The starting design is a nanobody modelled against a mostly helical face of ribonuclease VapC.

Target sequence: MSAAQFLIYTSALARFLRGDAGQYGWDRAAAAGLIATCPVTELEFFYSARSAEDRARGIEDMRLLFGRVPVDDRACDRAWRVQELLTRKGQHRSAGAVDLVVAATAELQGLTLLHRGRDFDCIAAVTGQPLQWYGADPGK

Starting binder: QLQLVESGGGLVQAGGSLRLSCTASGSILIMGWFRQGPGKEREFVAYILRSGRIKYYADSVKGRFTISRDNAKNTLYLQMNSLKSEDTAVYYCAAKERISSEYAVWGKGTRVTVSS

All structures and outcomes here come from computation, not measurement. Residues are numbered sequentially along each chain, not by an antibody scheme.

The binder's L29, I30, L49, I54 and I99 gather around a hydrophobic patch centred on target L64 and L65. Beside it, binder R50 and R53 form salt bridges with target E60 and D54, respectively, and binder S51 hydrogen-bonds to target D61. Binder Y56 rests against target D27 and R28. Each candidate makes one change to the baseline, the best binder so far.

Q: In which direction does I99->L push predicted binding?

A: Nowhere; it stays about level, and the baseline stands. In the binder's CDR3 loop, leucine keeps isoleucine's contacts with target A30, A31 and L65, and the backbone hydrogen bond to L64. It stops packing against L64, and binder R53 loses its packing against target R57, at no apparent net cost.

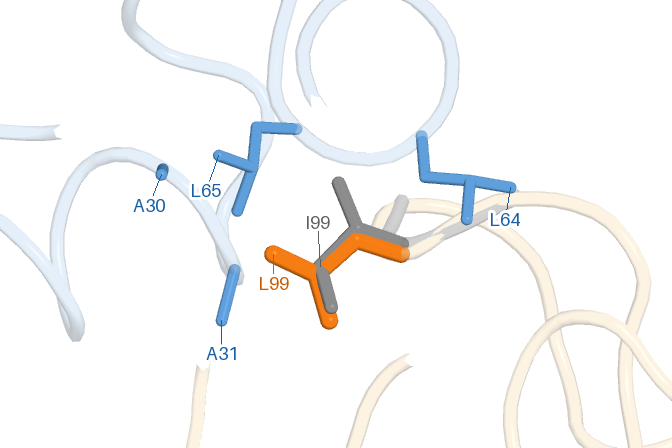
I99->L is shown with the old side chain in gray, the new one in orange, and target A30, A31, L64 and L65 in blue. The close-ups each come from a single predicted structure, whose polar contacts are dashed; some don't hold up in repeat predictions, and the text doesn't count them.

Q: How does L49->F compare with the baseline in predicted affinity?

A: It falls short. Leucine, in CDR2, lies against target D61, L64 and L65. The phenylalanine candidate cannot be placed reliably, so there are no new contacts to explain the drop.

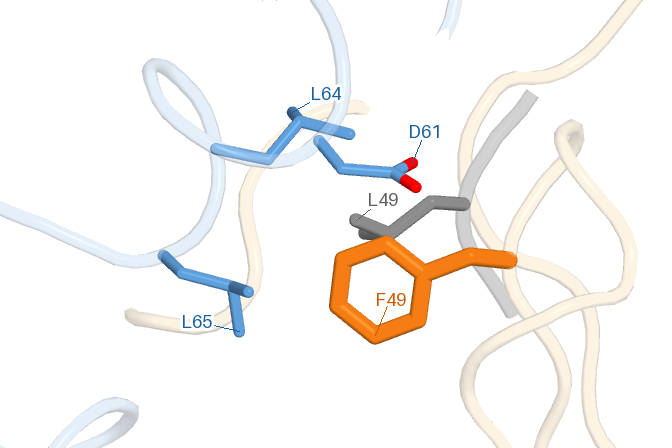
L49->F is shown with target D61, L64 and L65.

Q: True or false: S100->G is expected to boost affinity.

A: False; predicted affinity goes down. This CDR3 serine only grazes target A31 and G33, yet with glycine the binder's placement becomes uncertain. A more flexible loop is one possible cause.

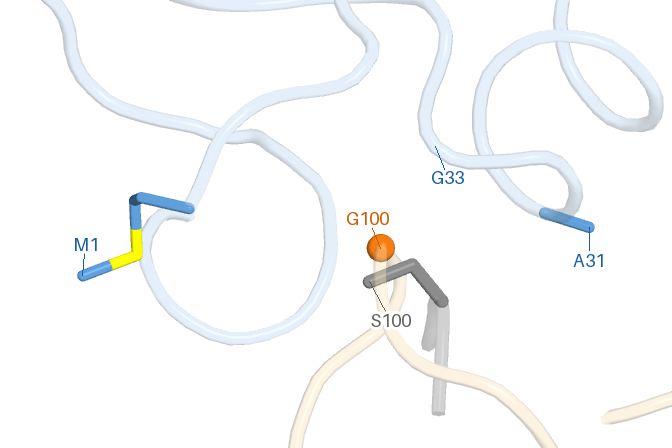
S100->G is shown with target M1, A31 and G33.

Q: How does L29->K look for binding?

A: Promising: predicted binding improves, and this becomes the baseline. Leucine, in CDR1, touches target E60 and L64, while lysine touches only L64. A positive charge may suit this acidic neighbourhood, although the lysine forms no salt bridge in the model.

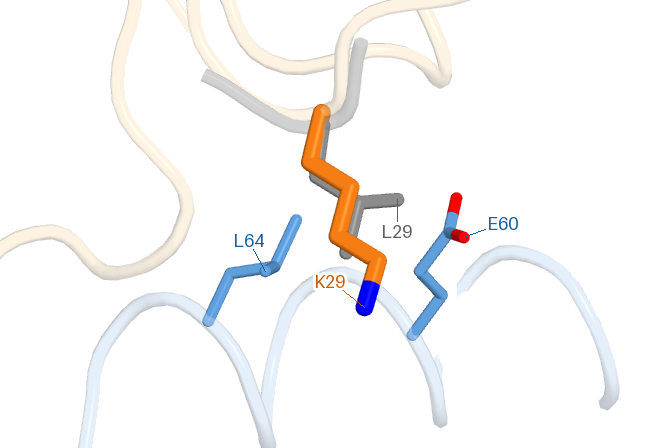
L29->K is shown with target E60 and L64.

Q: Can I make I99->F without losing predicted binding?

A: Yes, it should hold steady, though the baseline keeps isoleucine. Phenylalanine trades packing against target L64 for contact with A30, retaining A31, L65 and the backbone hydrogen bond to L64. The site seems to have room for a larger hydrophobic group.

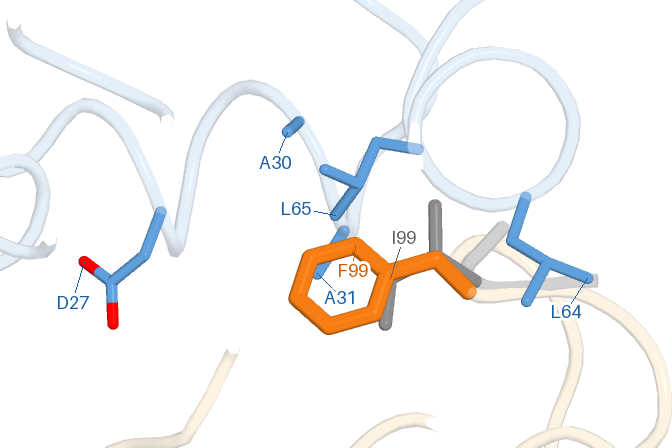
I99->F is shown with target D27, A30, A31, L64 and L65.

Q: Which way does S51->N move predicted binding?

A: Sharply downward. The CDR2 serine hydrogen-bonds to target D61, whereas asparagine yields no dependable binding arrangement. Its amide can also form hydrogen bonds, but may be too large for this spot.

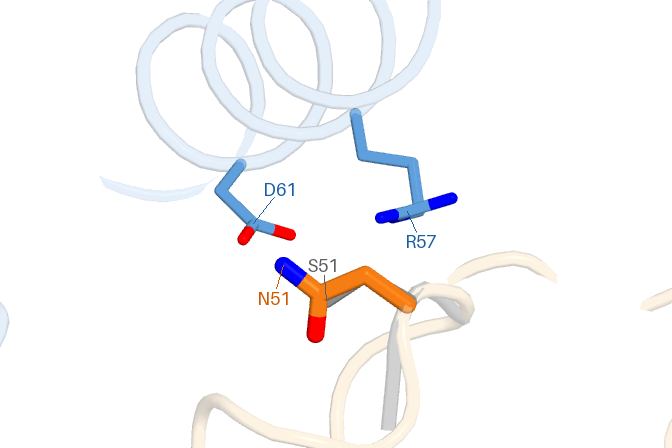
S51->N is laid onto the earlier design's pose, beside target R57 and D61.

Q: How does I54->L measure up to the baseline?

A: Its predicted affinity falls far short. Isoleucine, at the end of CDR2, nestles against target L17, D61 and L65, while the leucine candidate has no trustworthy placement. The two side chains are isomers, which suggests that shape matters here as well as hydrophobicity.

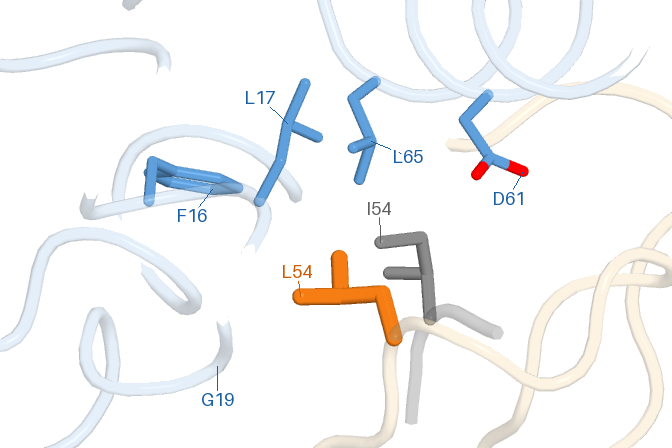
I54->L is shown with target F16, L17, G19, D61 and L65.

Q: True or false: Y56->Q would raise predicted affinity.

A: True, it goes up, and Q56 joins K29 in the baseline. Just past CDR2, both tyrosine and glutamine lean on target D27, so the contacts do not explain the gain. A smaller, flexible polar group may sit more comfortably beside that aspartate.

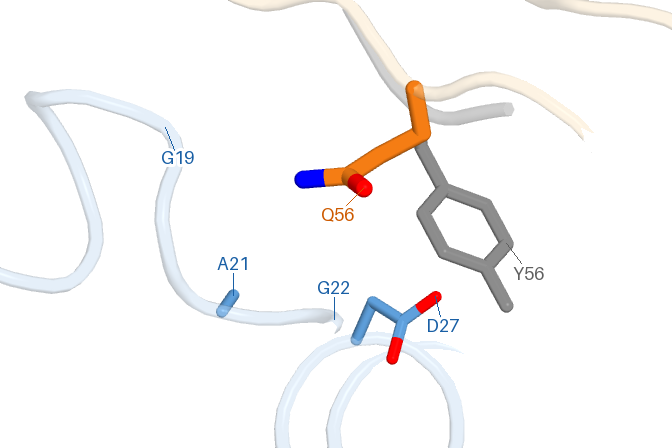
Y56->Q is shown with target G19, A21, G22 and D27.

Q: What is the outlook for R53->W?

A: Poor; predicted binding deteriorates greatly. The CDR2 arginine forms a salt bridge with target D54 and lies against target R57 despite their like charges. Tryptophan leaves the binder's position unresolved, plausibly because a bulky neutral ring cannot replace that bridge.

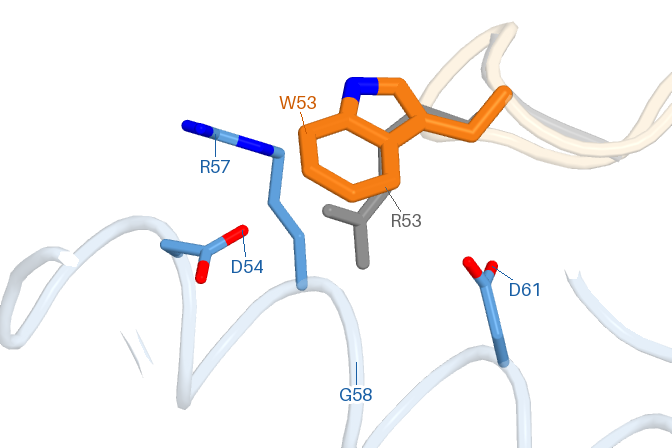
R53->W is laid onto the earlier design's pose, beside target D54, R57, G58 and D61.

Q: Can I order L49->M without worrying about binding?

A: No, binding is predicted to drop steeply. Methionine meets the same target residues as leucine, D61, L64 and L65, so the contacts offer no explanation. Its flexible, unbranched chain may fit them less snugly.

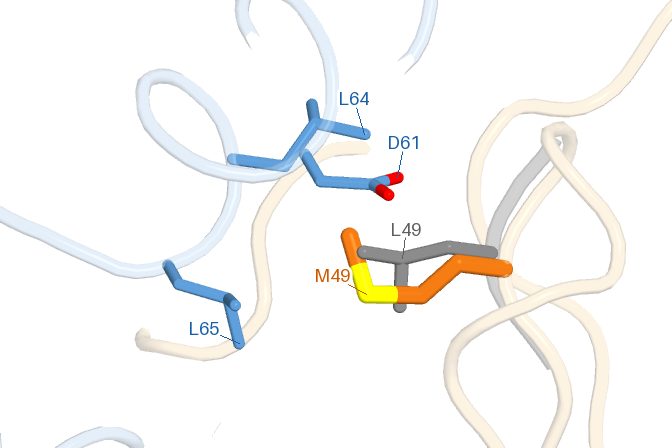
L49->M is shown with target D61, L64 and L65.

Q: In which direction does S100->Y push modelled binding?

A: Far downward. Serine skims target A30, A31 and G33, whereas tyrosine presses against the target's loop residues G33 and G67 and hydrogen-bonds to the G67 backbone. Binder Y47 also gains contact with target L65, but binder R53 comes close to the like-charged R50. Strain from fitting the ring, or that repulsion, may outweigh the added contacts.

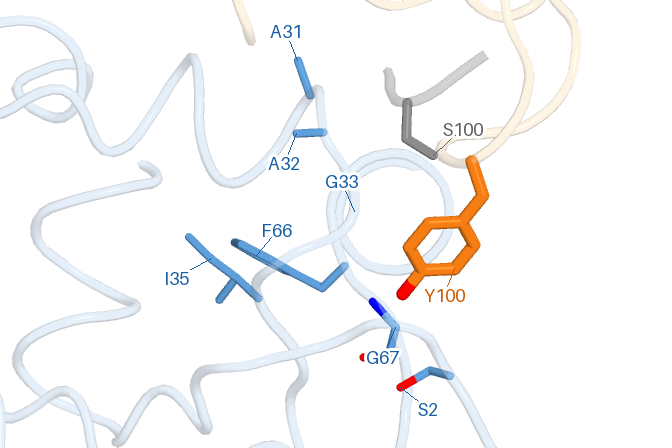
S100->Y is shown with target residues including A31, A32, G33, F66 and G67.

Q: How does L49->F compare with the baseline that now carries K29 and Q56?

A: It matches closely in predicted affinity, and leucine stays. Phenylalanine now sits against target D61, L64 and L65, just as leucine does. The same change is unfavourable in the starting design, so its effect appears to depend on the rest of the binder.

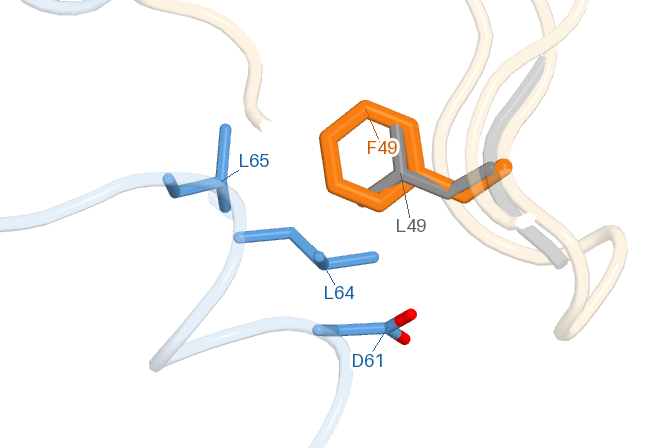
L49->F is shown beside target D61, L64 and L65.

Q: True or false: S51->T would strengthen predicted binding.

A: False; it weakens greatly. Threonine keeps the hydrogen bond to target D61 and the contact that serine makes with R57 in this baseline, and adds packing against E60 and D61. Its extra methyl group may crowd the target helix, consistent with the result for asparagine.

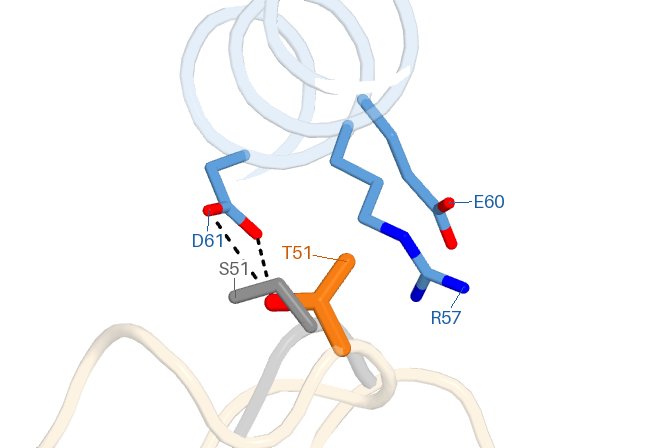
S51->T is shown with target R57, E60 and D61.

Q: How does I99->L look on the present baseline?

A: Promising: predicted binding improves, and L99 is carried forward. As before, leucine gives up packing against target L64 but keeps A30, A31, L65 and the backbone hydrogen bond to L64. These contacts do not reveal why a previously neutral change now helps. The binder may sit a little differently with K29 and Q56 present.

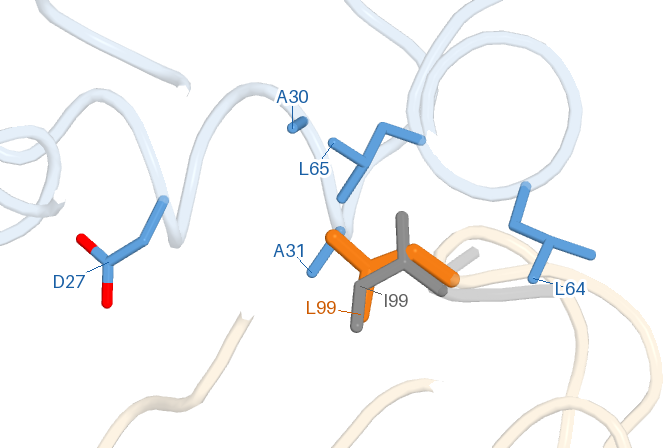
I99->L is shown with target D27, A30, A31, L64 and L65.

Q: Can I introduce I30->Y and expect binding to hold?

A: No, a large loss is predicted. The CDR1 isoleucine rests on target L64, and the tyrosine candidate cannot be positioned with confidence. A large ring with a polar tip may be a poor substitute in that compact hydrophobic contact.

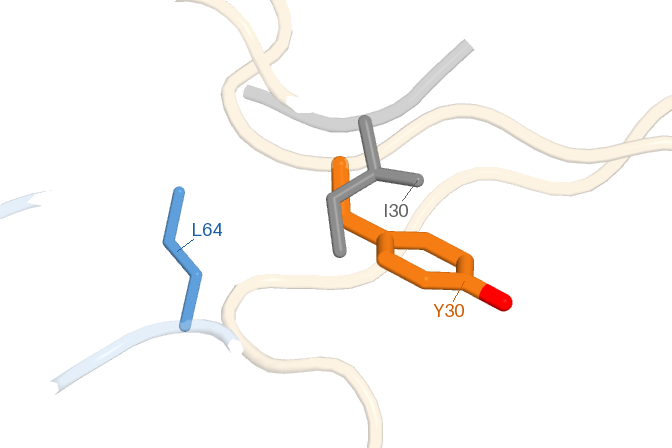
I30->Y is shown with target L64.

Q: Where does S100->F send predicted binding?

A: Steeply downward. Serine lightly brushes target A30, A31, A32 and G33, while phenylalanine gives no reliable model of the complex. As with tyrosine, there may be too little room for a ring.

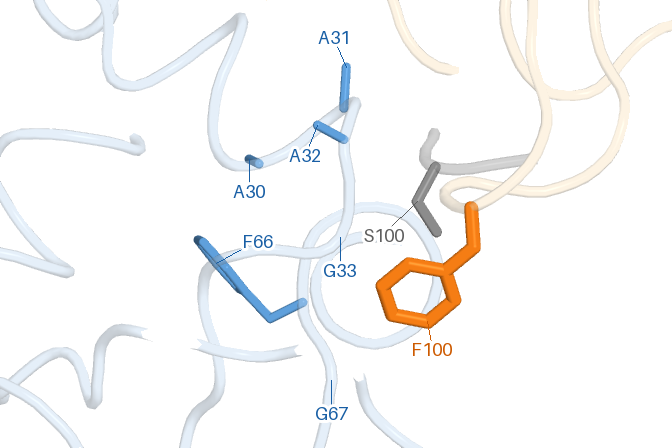
S100->F is shown with target A30, A31, A32, G33, F66 and G67.

Q: How does S100->L stand against the baseline in predicted affinity?

A: It falls far short. Leucine replaces serine's light touch along target A30 to G33 with packing against A32. Meanwhile, binder R98 loses its hydrogen bond to the backbone of target R63, and binder L99 loses both its contact with target A30 and its backbone hydrogen bond to L64. The added bulk seems to lever CDR3 out of position.

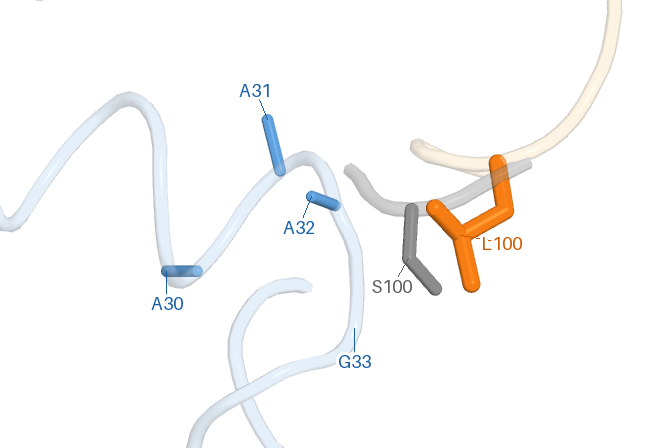
S100->L is shown with target A30, A31, A32 and G33.

Q: Which design comes out best overall?

A: The one combining L29->K, Y56->Q and I99->L. Its predicted binding is far better than that of the starting design, and its interface is modelled with confidence.

Final binder: QLQLVESGGGLVQAGGSLRLSCTASGSIKIMGWFRQGPGKEREFVAYILRSGRIKQYADSVKGRFTISRDNAKNTLYLQMNSLKSEDTAVYYCAAKERLSSEYAVWGKGTRVTVSS

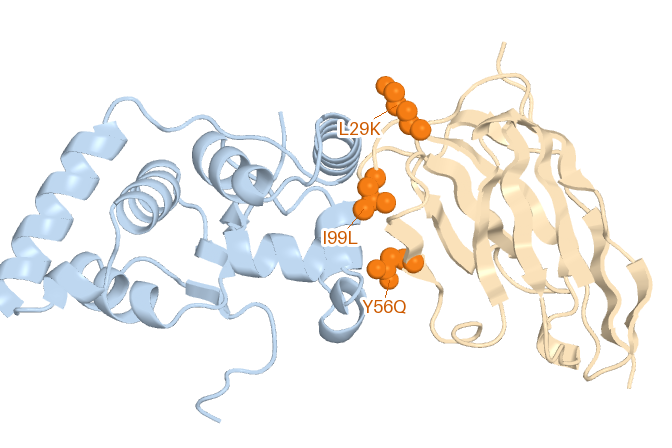
The final complex is shown with the target in pale blue, the binder in pale orange, and the side chains changed from the start as orange spheres.

Q: What does this target want from a binder?

A: The predictions favor well-fitted hydrophobic side chains around target L64 and L65: isoleucine at binder positions 30 and 54, and leucine at 49 and 99. CDR3 adds hydrogen bonds to the target's backbone, from binder R98 to R63 and F66 and from binder L99 to L64. At the acidic residues, the favored design pairs binder R50 with target E60, binder R53 with target D54 and D61, and the small binder S51 with D61. Lysine at binder position 29 and glutamine at 56 are preferred to the more hydrophobic originals.

The predictions argue against enlarging binder S51, putting tyrosine at 30 or tryptophan at 53, and even the mild-looking I54->L and L49->M. Phenylalanine brings no gain at 49 or 99. Binder position 100 is best left as serine, since both glycine and bulky replacements lower predicted binding even though serine hardly contacts the target.